# Antibody recognition of a Bradyrhizobium DUF6894 protein

The site on this DUF6894 domain-containing protein from Bradyrhizobium posed a problem of mixed chemistry. Hydrophobic side chains from strands and a helix lay between acidic residues and a pair of arginines, so an antibody Fv had to cover nonpolar surface while accommodating charges of both signs.

Target: MPTIYFDILNDADTIIDDEGVELPDTCVAPQMALELLGQAILDGSRRGTPGVTKLELRDQNGPFLRVSAAVVIEKL

Starting Fv: VH: QITLKESGPTLVKPTQTLTLTCTFSGFSLSEAGVRLSWIRQPPGKALEWLASIFLSVFKFYNPSLKSRLTVTKDTSKNQVVLTMTNMDPVDTATYYCARLLGSYFDYWGQGTLVTVSS VL: DIQMTQSPSSLSTSVGDRVTITCRASQDINDVLAWYQQKPGKAPKLLIYDASNLHSGVASRFSGSGSGTDFTFTISSLQPEDVATYFCQQHTFFSITFGQGTKLEIK

A model of the two together, with the target as the first chain:
Amino acid sequence: MPTIYFDILNDADTIIDDEGVELPDTCVAPQMALELLGQAILDGSRRGTPGVTKLELRDQNGPFLRVSAAVVIEKL
Amino acid sequence: QITLKESGPTLVKPTQTLTLTCTFSGFSLSEAGVRLSWIRQPPGKALEWLASIFLSVFKFYNPSLKSRLTVTKDTSKNQVVLTMTNMDPVDTATYYCARLLGSYFDYWGQGTLVTVSS
Amino acid sequence: DIQMTQSPSSLSTSVGDRVTITCRASQDINDVLAWYQQKPGKAPKLLIYDASNLHSGVASRFSGSGSGTDFTFTISSLQPEDVATYFCQQHTFFSITFGQGTKLEIK
Repeated sequence: MPTIYFDILNDADTIIDDEGVELPDTCVAPQMALELLGQAILDGSRRGTPGVTKLELRDQNGPFLRVSAAVVIEKL
Repeated sequence: QITLKESGPTLVKPTQTLTLTCTFSGFSLSEAGVRLSWIRQPPGKALEWLASIFLSVFKFYNPSLKSRLTVTKDTSKNQVVLTMTNMDPVDTATYYCARLLGSYFDYWGQGTLVTVSS
Repeated sequence: DIQMTQSPSSLSTSVGDRVTITCRASQDINDVLAWYQQKPGKAPKLLIYDASNLHSGVASRFSGSGSGTDFTFTISSLQPEDVATYFCQQHTFFSITFGQGTKLEIK
């Protein structure tokens, strides 16, 4: 049963996942990454100026997926 | 109808591992913006955040205590378990579980006092 | 990590008085700050969220203001049941920090 590590990065903070998540079906990992990314964006952007947030998924062979998002707010 | 309750030993010896269980009802850890957290308060002192769990599987820990803490969720129960290793008398505190909705704790358990003494 | 510095550490005043407690964050936290009341032997109770919004069921004599790094909590007219410890809390990027608390007593 593979263990997947979800590291979170934004401009101010880095959270390294030392524990990981054991996933019987690893095909759900991208969907889980997107949900975690959404929460990381909300937590990080509450200062009113969102930046770039990244998640990097790792297994025993190293990093294999990165998802990134940036929020741009334009005053009209 | 939202409840949280802490359970576990009230007395542990130095170097032992503490295991506490939070049993909750009336909400799901799958709901958007909902997290469950462990927080402790030494007698007469400030609250200290220990850990949170998000989407039942993602765990976040206070960096100063991270090497001693593990949070798990029982997949078949509304229970979250905190494990804290190598207990010391300075870890004597009331331990709370609480619901974090967005950025604020709107529901708290009653707390359980854990005394670390030989 | 973001530190929350709360002032004063204790306060003794009379029923009917206006009470003011402050919290300072070590970094800009916008308005992501809550205030809690805790009575002896009890779990904390949420009073104010997002710096200034009164939580449901909380008496209107409680209020909050501020943004950025400096925040103020006010009781407009102190009541006997308001004897408690009050503290602030911030949440930024999965991390949570509490102020050390202000013990409020009646003379």

All structures and binding changes came from a computational model's assessment of each variant's interface, and none was measured. The prefixes H: and L: mark the heavy and light chains, each numbered sequentially; unprefixed residues belong to the target. Each variant was made from the best design so far, called the template.

## The arginine edge and the helix face

The first variant combined H:p.Gly102Leu, L:p.Asp31Arg and L:p.Asn53Ser. H:Gly102 had grazed Arg46, while the other two had no stable partner. After these mutations, predicted affinity was about level with the template, which was retained. Leucine also only grazed Arg46, and both light-chain positions stayed unengaged.

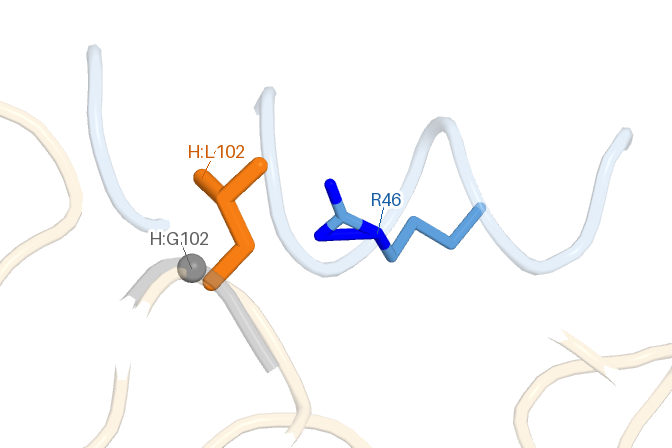
H:p.Gly102Leu beside Arg46, with the old side chain gray, the new one orange and the target blue. In every panel, a dashed line is a polar contact in that particular model; some don't hold up in repeat predictions, and the text doesn't count them.

Next came H:p.Phe54Arg, L:p.Val32Trp, L:p.Thr92Leu and L:p.Phe94Asn. Both phenylalanines had touched Leu36 and Gln39, with L:Phe94 also reaching Ile8, Ile15, Ala40 and Asp43; L:Val32 had met Arg46, and L:Thr92 Arg47. The predicted outcome was a large loss of affinity. No reliable binding geometry emerged, although placing a charge beside Leu36 may have contributed.

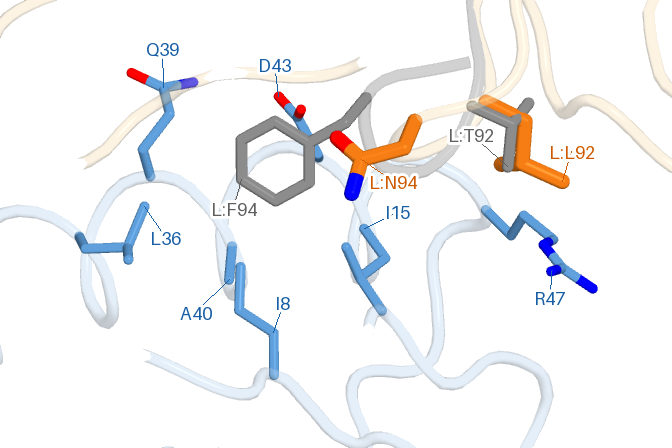
L:p.Phe94Asn and L:p.Thr92Leu, superimposed on the earlier pose, near Ile8, Ile15, Leu36 and Arg47.

H:p.Phe54Lys replaced the same ring against Leu36 and Gln39, while H:p.Lys59Arg altered a salt-bridge partner of Glu19. For modelled binding, the pair was severely detrimental. Again the complex could not be placed with confidence. Since the second mutation preserved charge, the cost of burying a cation at H:54 seemed the likelier cause.

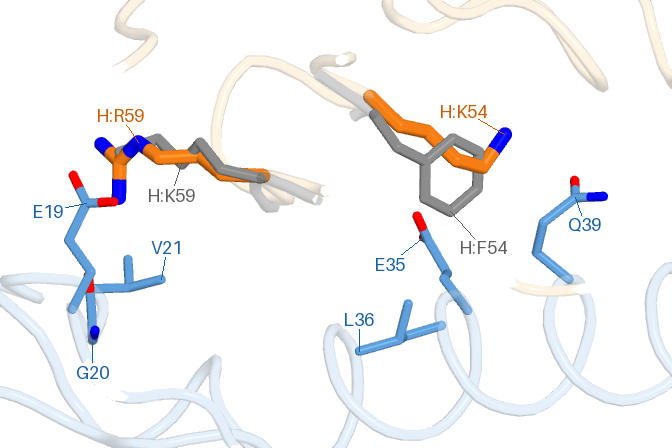
H:p.Phe54Lys and H:p.Lys59Arg, superimposed on the earlier pose, near Glu19, Leu36 and Gln39.

H:p.Leu55Ile and L:p.Asp28Asn changed a leucine resting on Glu35 and an aspartate at the fringe of Arg47. Introduced into the template, they produced a loss in predicted binding. Both contacts persisted, leaving the decline without a clear structural explanation.

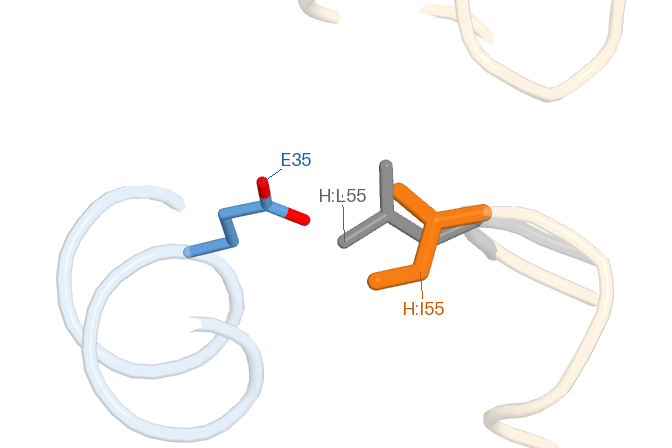
H:p.Leu55Ile beside Glu35.

H:p.Phe54Leu and L:p.Phe94Asn removed the two rings lying against Leu36 and Gln39, while H:p.Gly102Glu replaced the glycine near Arg46. Computed affinity showed little departure from the template, which stayed in place. Glutamate formed a salt bridge with Arg46, but H:Leu54 kept only Gln39, L:Asn94 kept only Ile15, and H:Arg35 lost its bridge to Asp43. Gains and losses may have cancelled.

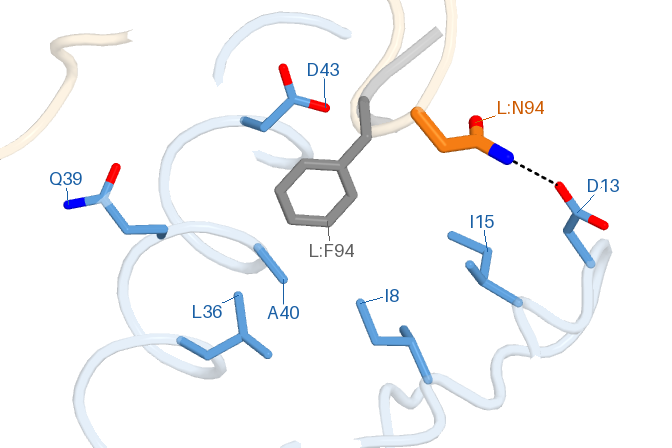
L:p.Phe94Asn among Ile8, Ile15, Leu36 and Asp43.

H:p.Gly102Glu, at the glycine bordering Arg46, was then paired with L:p.Asp31Lys, at a position without steady contact. After these mutations, the binder showed a predicted gain in affinity and became the template. H:Glu102 lay against Arg46 and formed the salt bridge, while L:Lys31 remained unengaged. Charge pairing was the plausible cause, although neither mutation was tested alone.

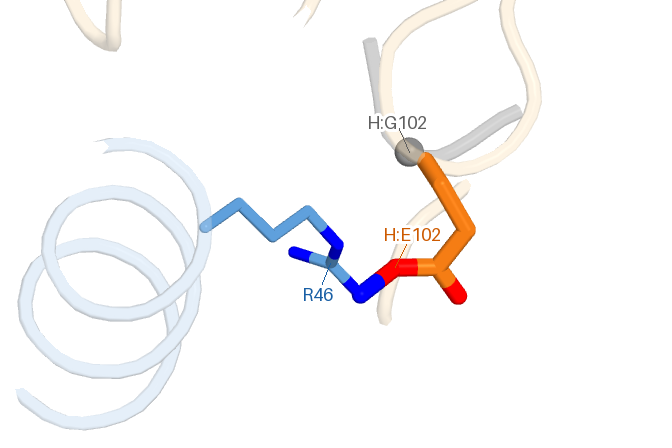
H:p.Gly102Glu beside Arg46.

## The CDR3 loops around Asp43 and Arg46

L:p.Val32Glu replaced a valine touching both arginines, and L:p.Phe93Leu a ring now spanning Leu36, Gln39, Ala40 and Asp43. The prediction was a loss of affinity. L:Glu32 bridged to Arg46 but released Arg47, and L:Leu93 no longer reached Leu36 or Gln39. In this setting, another salt bridge apparently did not repay the lost packing.

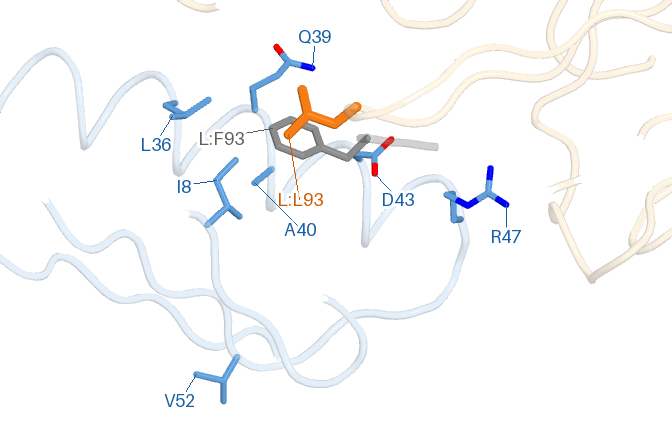
L:p.Phe93Leu against Leu36, Gln39, Ala40 and Asp43.

The next variant carried L:p.Asn30Gln, L:p.Thr92Glu and L:p.Phe94Leu. The asparagine had hydrogen-bonded to the Arg46 backbone, the threonine had brushed Asp43 and Arg47, and the ring had covered Ile8 and Ile15. For predicted binding, the combination was detrimental. The binder shifted: L:Gln30 bonded to the Ser45 backbone, L:Leu94 lost Ile8, and L:Glu92 paired with Arg46 while H:Glu102 lost that bridge. L:Glu92 also approached Asp13, suggesting repulsion.

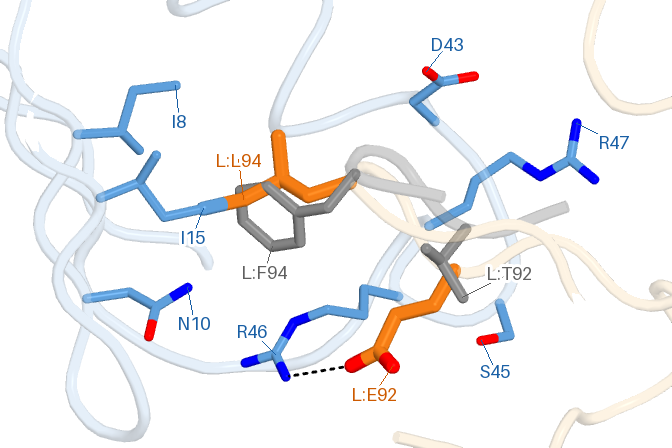
L:p.Phe94Leu and L:p.Thr92Glu near Ile8, Ile15, Arg46 and Arg47.

H:p.Ala32Phe, H:p.Glu102Leu and L:p.Thr92Ser changed an alanine skimming Gln39, the glutamate paired with Arg46 and the threonine near Arg47. Placed in the template, they weakened modelled binding. H:Phe32 covered Gly38, Gln39 and Leu42, and H:Leu102 met Leu42 and Arg46, but this extra packing seemingly could not replace the salt bridge.

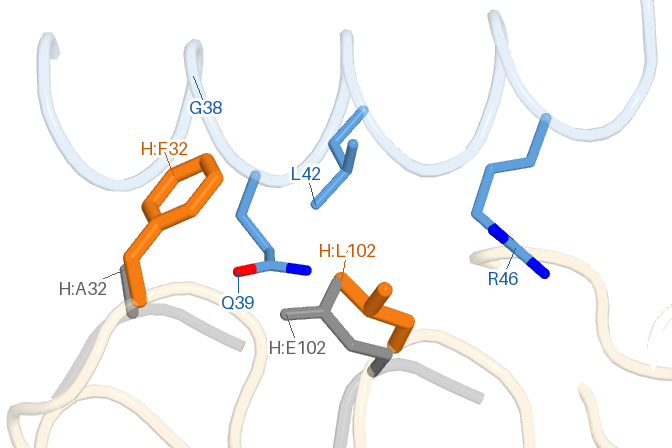
H:p.Glu102Leu and H:p.Ala32Phe with Gly38, Gln39, Leu42 and Arg46.

H:p.Glu102Leu and L:p.Thr92Ser were also tested as a pair, again replacing the Arg46 partner and the neighbour of Arg47. Computed affinity declined from the template. Serine hydrogen-bonded to Arg47, whereas leucine scarcely reached Arg46. The missing charge pair offered a common explanation for both variants.

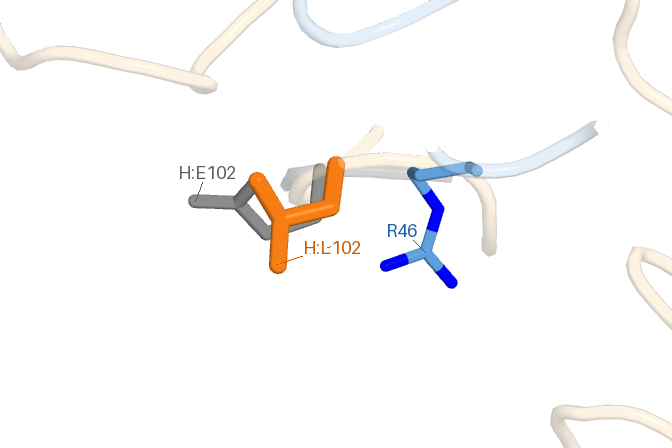
H:p.Glu102Leu beside Arg46.

## Gln39 and the patch beneath CDR-H2

H:p.Ala32Ser, H:p.Phe54Leu and H:p.Ser103Thr altered, respectively, a glancing contact with Gln39, packing against Leu36 and a glancing contact with Arg46. With these mutations, predicted affinity rose, and the variant became the template. H:Ser32 hydrogen-bonded to Gln39, H:Leu54 settled against the same residue, and H:Thr103 pressed on Arg46. These modest side chains probably fitted the helix more closely, though their contributions could not be separated.

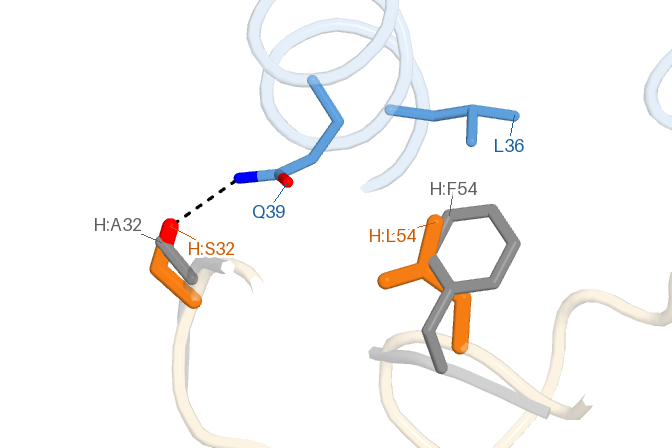
H:p.Phe54Leu and H:p.Ala32Ser beside Leu36 and Gln39.

H:p.Leu55Gly, H:p.Val57Pro and H:p.Phe58His came with L:p.Phe93Met. H:Leu55 had touched Glu35, H:Val57 Val21, and H:Phe58 the cluster of Phe6, Met32 and Leu36; L:Phe93 had spanned Ile8 and the helix. The predicted result was a steep loss of affinity. Histidine, proline and methionine largely preserved the old contacts, but glycine released Glu35 and the heavy-chain contacts to Gln39 were lost. An altered loop conformation or a polar ring in the hydrophobic cluster could have been responsible.

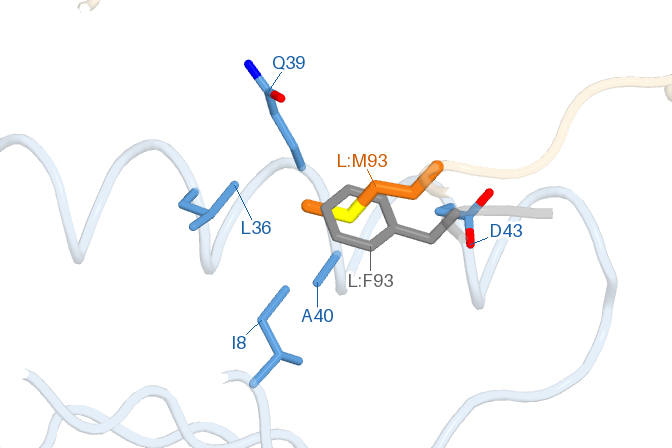
L:p.Phe93Met near Ile8, Leu36, Gln39, Ala40 and Asp43.

H:p.Phe58Arg, H:p.Tyr61Ser, H:p.Glu102Asp and L:p.Phe94Leu changed the residues contacting, respectively, that cluster, Glu19, Arg46 and the surface around Ile15. For expected binding, the set was strongly detrimental. No dependable pose remained to inspect. Arginine among nonpolar side chains was a plausible cause, but the other mutations could not be cleared.

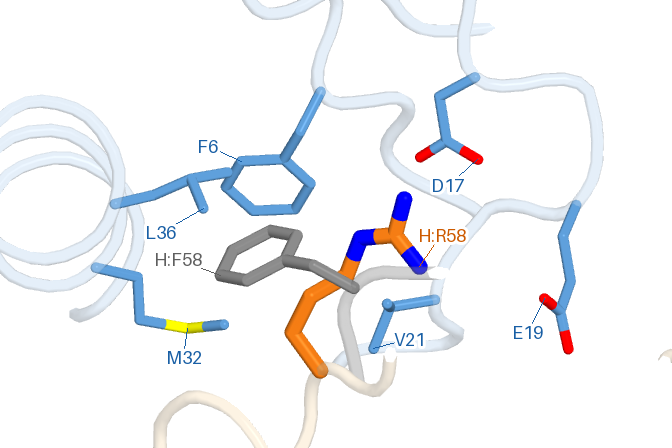
H:p.Phe58Arg near Phe6, Val21, Met32 and Leu36.

## CDR-L3 at Asp13 and Ile15

L:p.Thr92Lys and L:p.Phe94Ser replaced a threonine against Arg47 and a ring over Ile8, Asp13 and Ile15. Introduced into the template, they produced essentially no net change in predicted binding and were not adopted. Lysine lay against Asp13, while serine hydrogen-bonded to it and still touched Ile15. Polar contacts apparently compensated for the ring.

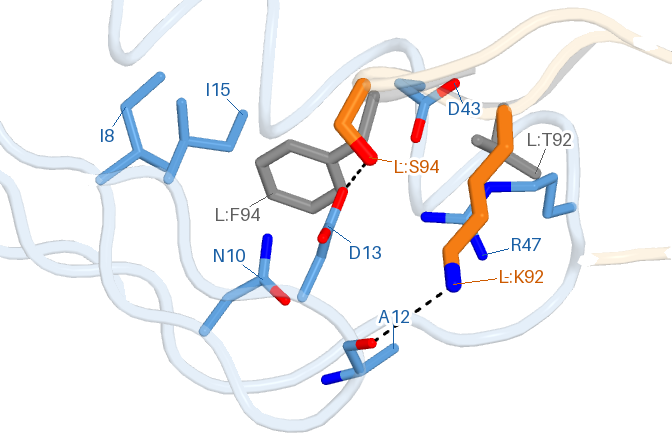
L:p.Phe94Ser and L:p.Thr92Lys near Ile8, Asp13, Ile15 and Arg47.

L:p.Thr92Lys and L:p.Phe94Ser then recurred with H:p.Ser56Glu, at an unengaged position, and L:p.Phe93Leu, at the ring spanning Ile8 and the helix. Computed affinity improved over the template, and all four were carried forward. L:Leu93 fitted against Ile15, Ala40 and Asp43, keeping its backbone hydrogen bond to Asp43. L:Ser94 bonded to Asp13, L:Lys92 lay along Arg47, and H:Glu56 found no stable partner. The preceding variant implicated L:Leu93, H:Glu56 or both; since the leucine had earlier accompanied a loss, any benefit probably depended on its neighbours.

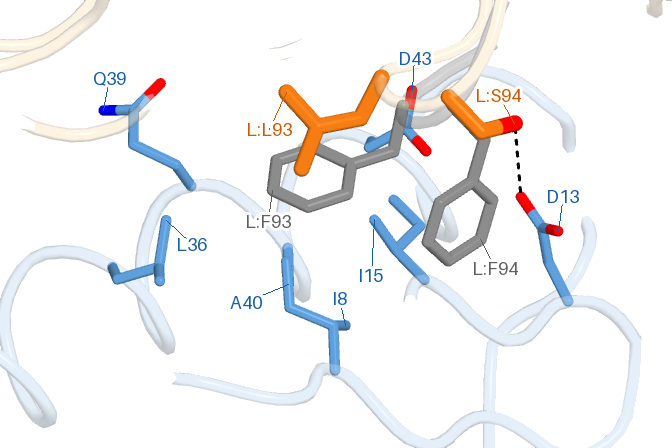
L:p.Phe93Leu and L:p.Phe94Ser among Asp13, Ile15, Ala40 and Asp43.

Another variant joined H:p.Ser32Gly, H:p.Phe60Tyr, L:p.Ile29Asp and L:p.Leu93Ser. H:Ser32 had bonded to Gln39, H:Phe60 had touched Ile15, L:Ile29 had lacked a steady partner, and L:Leu93 had linked Ile15 with the helix. After these mutations, predicted affinity fell far below the template. Tyrosine kept Ile15, L:Asp29 bridged to Arg47, and L:Ser93 took over the Asp13 hydrogen bond from L:Ser94. Losing the leucine's packing and the serine's bond to Gln39 probably outweighed the new polar contacts.

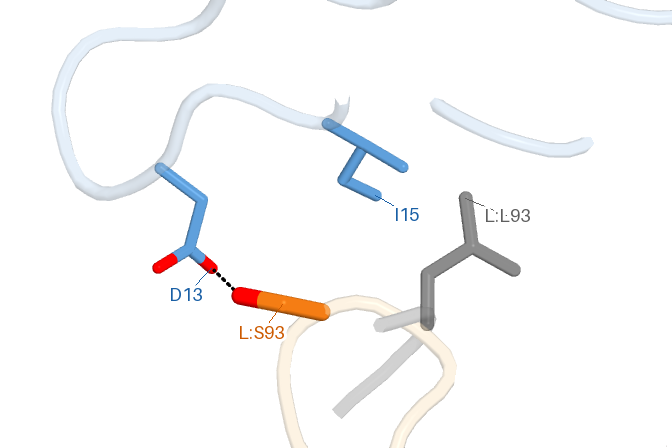
L:p.Leu93Ser beside Asp13 and Ile15, with the old binder superimposed on the new pose.

## The interface as a whole

The best design was the template that had acquired H:p.Ser56Glu, L:p.Thr92Lys, L:p.Phe93Leu and L:p.Phe94Ser. It also carried H:p.Gly102Glu, L:p.Asp31Lys, H:p.Ala32Ser, H:p.Phe54Leu and H:p.Ser103Thr. Its interface was confidently modelled, and its predicted binding far exceeded that of the starting Fv.

Final Fv: VH: QITLKESGPTLVKPTQTLTLTCTFSGFSLSESGVRLSWIRQPPGKALEWLASILLEVFKFYNPSLKSRLTVTKDTSKNQVVLTMTNMDPVDTATYYCARLLETYFDYWGQGTLVTVSS VL: DIQMTQSPSSLSTSVGDRVTITCRASQDINKVLAWYQQKPGKAPKLLIYDASNLHSGVASRFSGSGSGTDFTFTISSLQPEDVATYFCQQHKLSSITFGQGTKLEIK

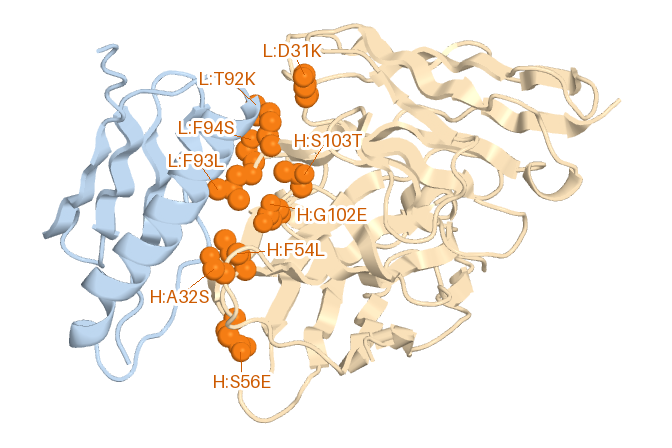
The final complex, with the target pale blue, the binder pale orange and side chains differing from the start as orange spheres.

The predictions favored a nonpolar centre: phenylalanine at H:58 against Phe6, Val21, Met32 and Leu36, an uncharged hydrophobic residue at H:54, and leucine or phenylalanine at L:93, depending on its neighbours. Around it they favored matched polar partners, with glutamate at H:102 for Arg46, serines at H:32 and L:94 for Gln39 and Asp13, and asparagine at L:30 for the Arg46 backbone. H:Lys59, H:Tyr61 and H:Lys66 served the acidic loop at Asp18 and Glu19.

Although every mutation was tested in company, the predictions argued against cations at H:54 or H:58, a small polar residue at L:93, an acid at L:92 near Asp13, and trading the H:Glu102 salt bridge for hydrophobic bulk.